# Recognition of a fibronectin type III domain by a minibinder

The binder covered a strand edge and the adjoining sheet face of a fibronectin type-III domain-containing protein from *Hydatigena taeniaeformis*. This surface mixed exposed backbone, hydrophobic side chains and lysines, with a loop at one end. All structures and binding outcomes described here were computed, not measured.

Target sequence: MAKADDFESYFSITPLNGGQIEVYWKPEHLTGHNVKEVKVVAVPQSRQGSIKIVFEEVSSGTIILQQLLPDTPYKVSVKGLRDDEEVFSFEQQVQTLPSIFMHDFGNNSAVAA

Starting binder, 65 residues: SLKEYLKKFNPKDIDELIAKIAYLVRDEGKSLSEVTEEVKDYMSEEDIEYYYELAQEGRIIVQFQ

Initially, binder residues 59–65 ran alongside target I51–F55, while binder D13 and D15 met target lysines. Each step made substitutions in the binder and was compared with the current lead, the best design up to that point.

## The paired strand and the lysine patch

The first step, Q63L, improved predicted binding and was kept. Like glutamine, leucine hydrogen-bonded through its backbone to target I53 and F55 and rested against V54, which probably favored a nonpolar neighbor. Binder Y5 also gained contact with target F55, and binder Q65 with target V54.

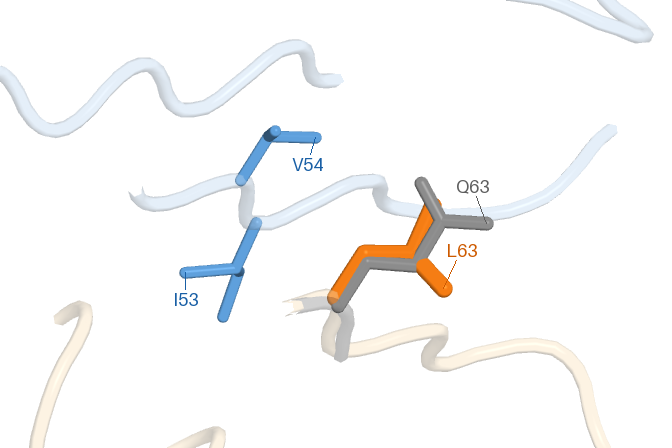
Q63L beside target I53 and V54, with the old side chain gray, the new one orange and target residues blue. Dashes in these pictures mark polar contacts in a single prediction; the text counts only contacts that most of the models share.

E16D, in the second helix, gave a better predicted binder and was carried forward. Glutamate had only grazed target K39, whereas aspartate formed a salt bridge with it. The shorter side chain apparently placed the same charge more usefully.

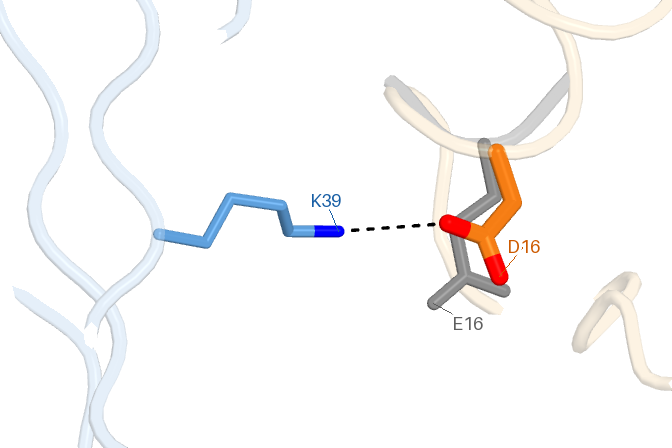
E16D with target K39.

## The entrance to the strand and its outer face

R59Y was predicted to bind far worse. In the loop preceding the binder's strand, arginine had hydrogen-bonded to the backbone of target R47 and G49. Tyrosine preserved the contact with target S50 and the backbone pairing with I51, but lost both bonds to the loop, suggesting that arginine's long, hydrogen-donating side chain served as an anchor.

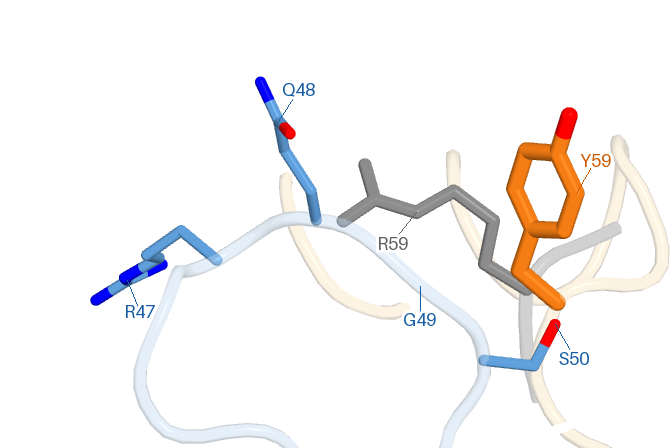
R59Y with target R47, Q48, G49 and S50.

With R59I, predicted binding was sharply reduced. Isoleucine has no side-chain donor to replace arginine's bonds to the target loop, although the complex could not be modelled reliably enough to trace individual contacts.

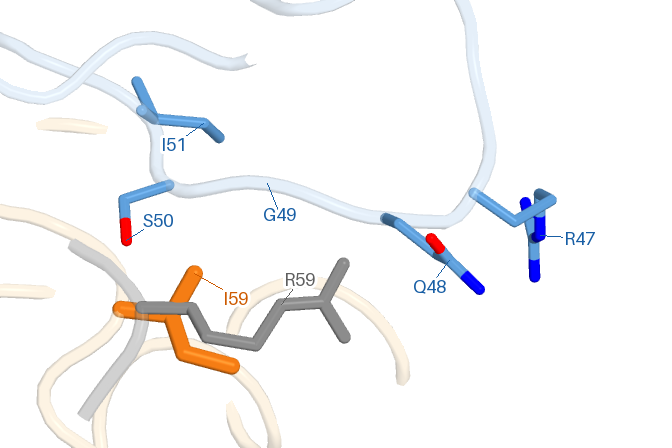
R59I with target R47 through I51.

I61V+Q65W was predicted to be strongly deleterious. Valine retained isoleucine's backbone bonds and its contact with target K52. The terminal tryptophan still paired with target F55 but lost glutamine's contact with E56. Elsewhere, binder Y5 hydrogen-bonded to target K39, and binder D13 approached the like-charged target E86. These modest changes did not clearly explain the loss or implicate either substitution alone.

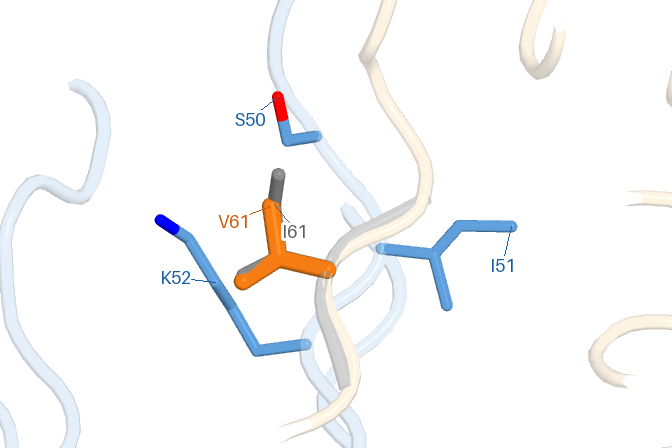
I61V with target S50, I51 and K52.

R59K+L63F made a much poorer predicted binder. Lysine conserved the positive charge but lost the bonds to the backbone of target R47 and G49, while phenylalanine kept leucine's contacts. Binder Y50 gained contact with target R47, and binder Y5 and D13 shifted as in the previous step. Charge alone seemed unable to replace arginine, though L63F may have contributed.

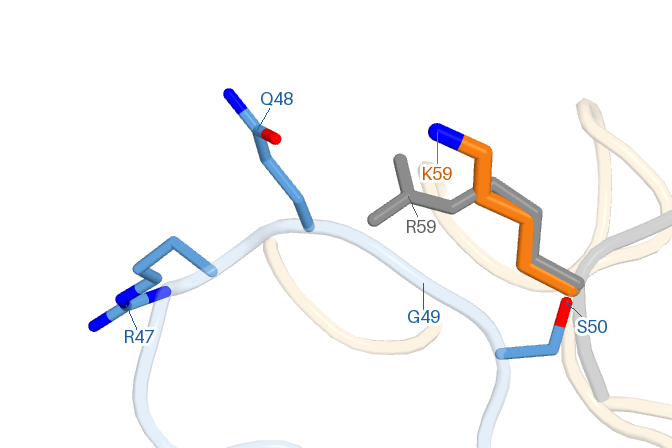
R59K with target R47, Q48, G49 and S50.

## The second helix and the strand edge

D15S was predicted to be beneficial and entered the current lead. Serine stayed against target V41 and exchanged aspartate's salt bridge to K79 for a hydrogen bond to K39. With binder D13 and D16 already supplying negative charge, a small neutral residue may have been easier to accommodate beside the hydrophobic valine.

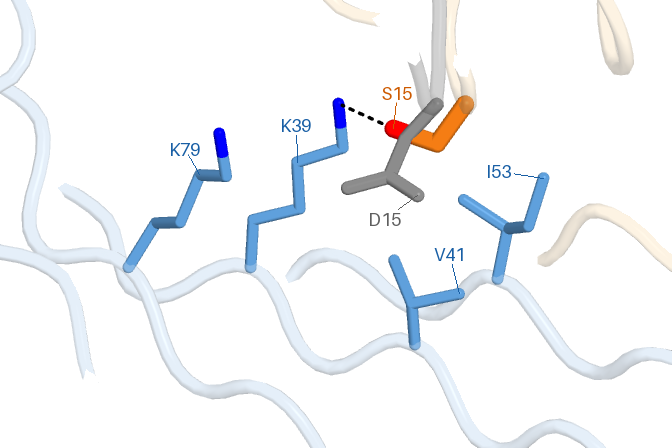
D15S with target K39, V41, I53 and K79.

R59N+L63Y was far inferior by the score. Asparagine hydrogen-bonded to target S50 but no longer held the backbone of R47 and G49, and tyrosine reproduced leucine's contacts. The result fitted the other replacements of arginine, although a cost from the aromatic ring could not be excluded.

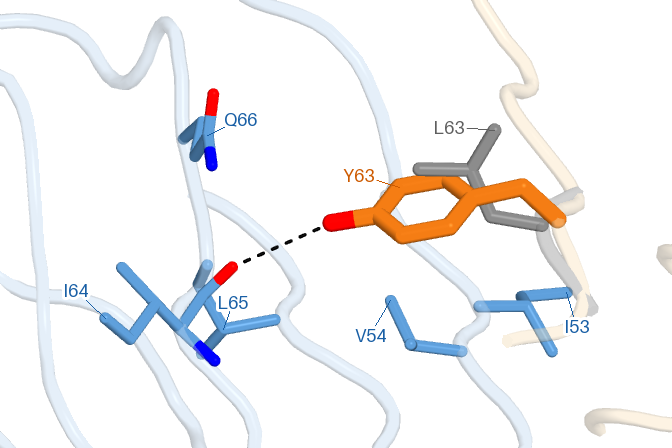
L63Y with target I53, V54, I64, L65 and Q66.

## Around the loop between the first two helices

P11M+I14E left predicted binding essentially unchanged and was not adopted. Neither the loop position nor the helix position touched the target consistently, before or after.

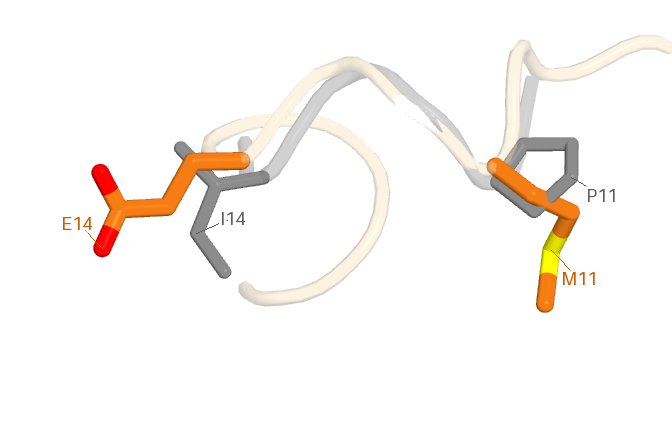
P11M+I14E, with no target residue near enough to be drawn.

F9L+P11M was predicted to be roughly neutral, so the current lead stood. Both loop positions remained without lasting target contacts, which probably explained their tolerance.

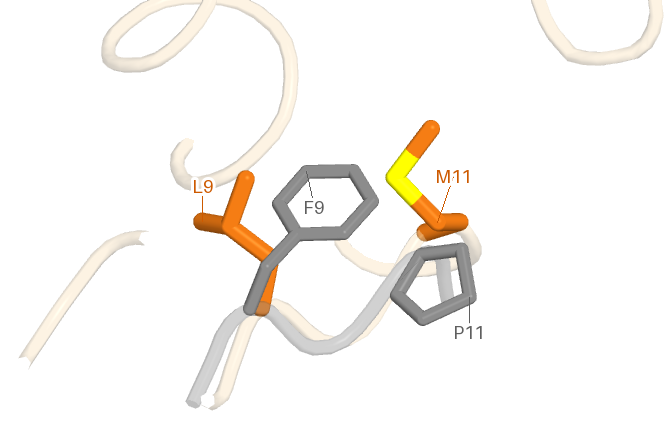
F9L+P11M, with no target residue within drawing range.

K8R+D13V was predicted to bind worse. Arginine added a salt bridge to target D84, which lysine had simply rested against. Valine, however, gave up aspartate's salt bridges to target K39 and K79 and scarcely reached either. Losing that charge pairing plausibly outweighed the gain, although the substitutions were not tested separately.

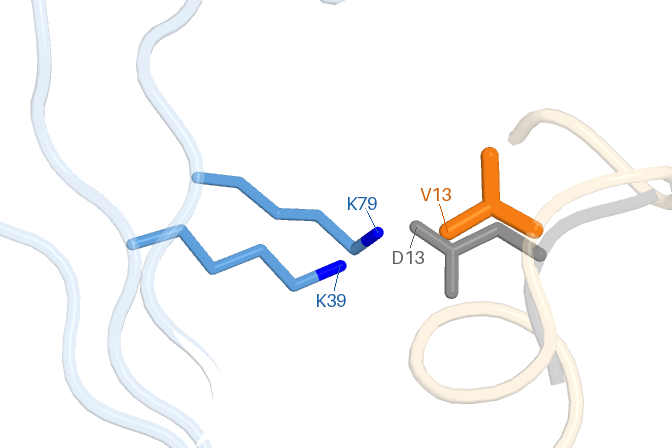
D13V with target K39 and K79.

F9L+L17A improved predicted binding, and both substitutions were retained. Leucine 9 now brushed target K39, while position 17 still made no persistent contact. The larger changes lay elsewhere: binder L2 met target F55, and binder Y5 settled against target L81 and D84. Binder K8 left target D84, and binder D13 and S15 lost their bonds to target K39. The smaller side chains may have let the helices repack. Since F9L had been neutral alongside P11M, L17A or the combination possibly mattered.

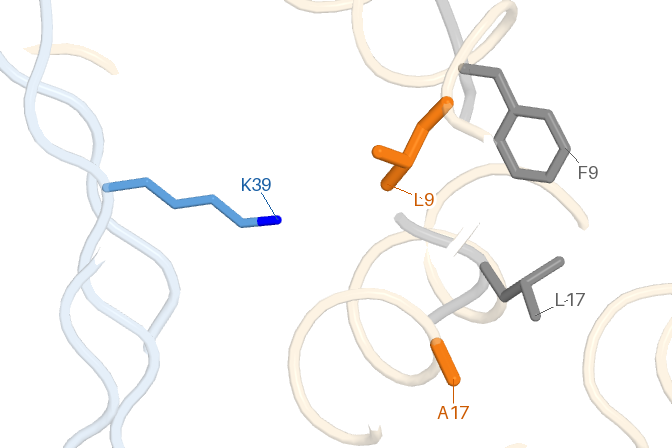
F9L+L17A with target K39.

## The sheet face and the hydrophobic ridge

For S15N+Q65Y, predicted binding was greatly reduced. Serine had by then been touching target V41 and hydrogen-bonding to S77. Asparagine kept both interactions and added a bond to target E91, while tyrosine added contact with target E56. Binder R59 regained a bond to the backbone of target R47, and binder Y5 lost one to target K39. The contacts did not account for so large a decline.

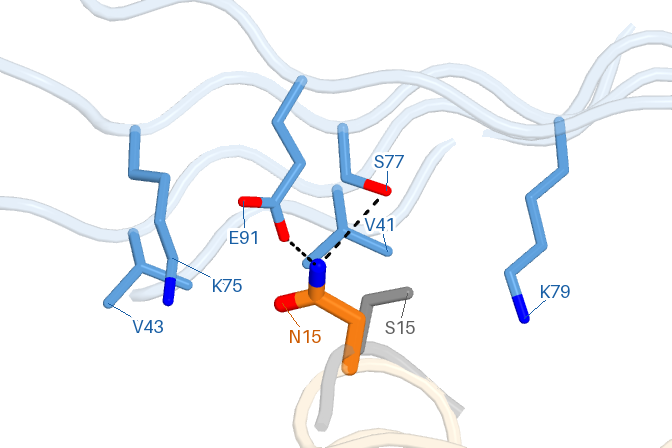
S15N with target V41, V43, K75, S77, K79 and E91.

D16Y+F64R yielded a far poorer predicted binder, with no dependable model of the complex. Aspartate had bridged target K39 and K79, despite lying near E86, and phenylalanine had rested on target F55. Removing either the charge pairing or the aromatic contact could have been responsible.

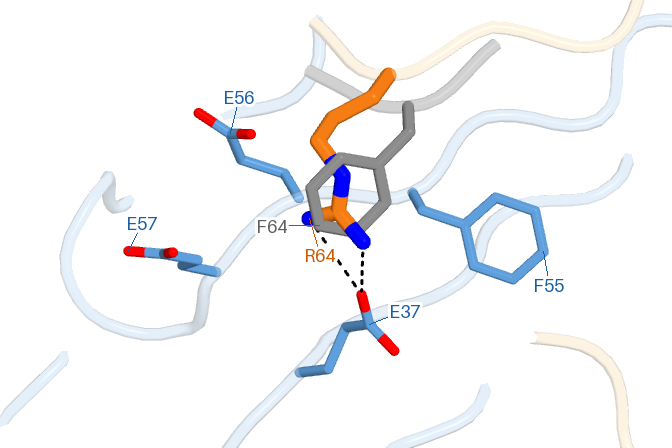
F64R with target E37, F55, E56 and E57.

L2G+I14E was superior by the score and became the current lead. Glycine surrendered leucine's contact with target F55, which binder V62 now touched. Glutamate formed a salt bridge with target K75, where isoleucine had made no regular contact, and binder S15 lost its bond to target S77. I14E had formed no such bridge in its earlier, neutral pairing with P11M, so any benefit probably depended on the surrounding substitutions.

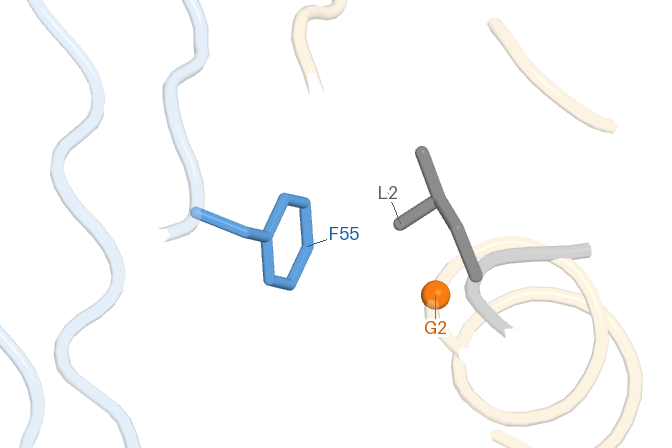
L2G with target F55.

Y5K+V62Q was predicted to be deleterious. Lysine replaced tyrosine's packing against target F55, L81 and D84 with salt bridges to E37 and D84. Glutamine retained valine's contact with target I53 but lost F55. Both substitutions thus uncovered F55, and the new charge pairs apparently could not compensate.

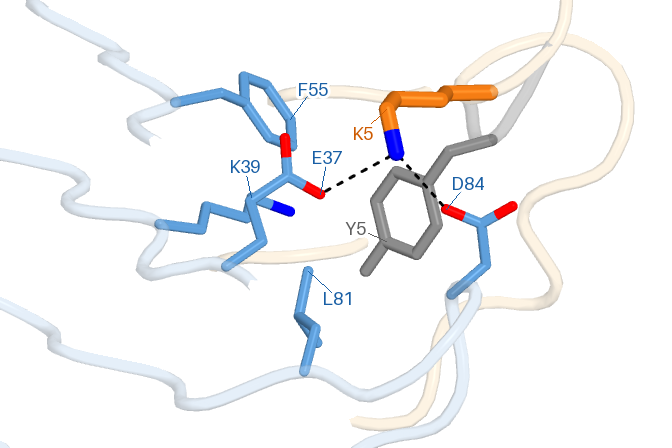
Y5K with target E37, K39, F55, L81 and D84.

## The assembled interface

The best design carried L2G+F9L+I14E+D15S+E16D+L17A+Q63L. It had a confidently modelled interface and was predicted to bind far better than the starting binder.

Final sequence: SGKEYLKKLNPKDESDAIAKIAYLVRDEGKSLSEVTEEVKDYMSEEDIEYYYELAQEGRIIVLFQ

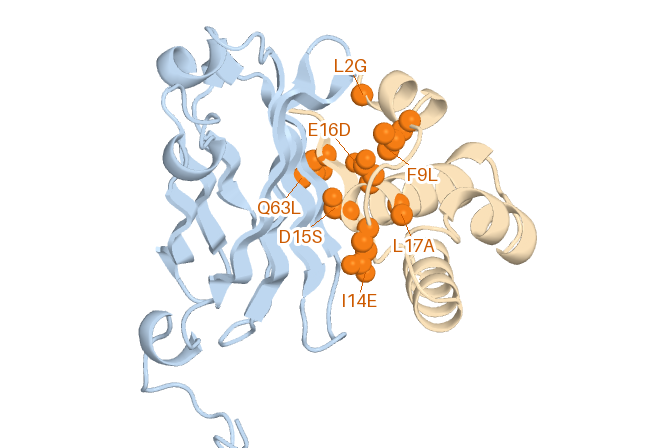
The final complex, with the target pale blue, the binder pale orange and side chains that differ from the start as orange spheres.

The predictions favored a binder whose residues 59, 61, 63 and 65 paired through their backbones with target I51, I53 and F55. Arginine was preferred at position 59, reaching the target loop backbone, and leucine at 63, against target V54. Binder Y5, V62 and F64 supplied nonpolar cover for target F55, while binder I18, Y51, L54 and I60 surrounded target I51. On the sheet face, the favored arrangement was aspartate at 13 and 16 near target K39 and K79, glutamate at 14 opposite target K75, and a small neutral serine at 15 beside target V41.

The predictions most consistently disfavored replacing binder R59. On the weaker evidence of paired substitutions, they also argued against removing the acids at 13 or 16, placing polar side chains at 5, 62 or 64, and introducing aromatic rings at 63 or 65.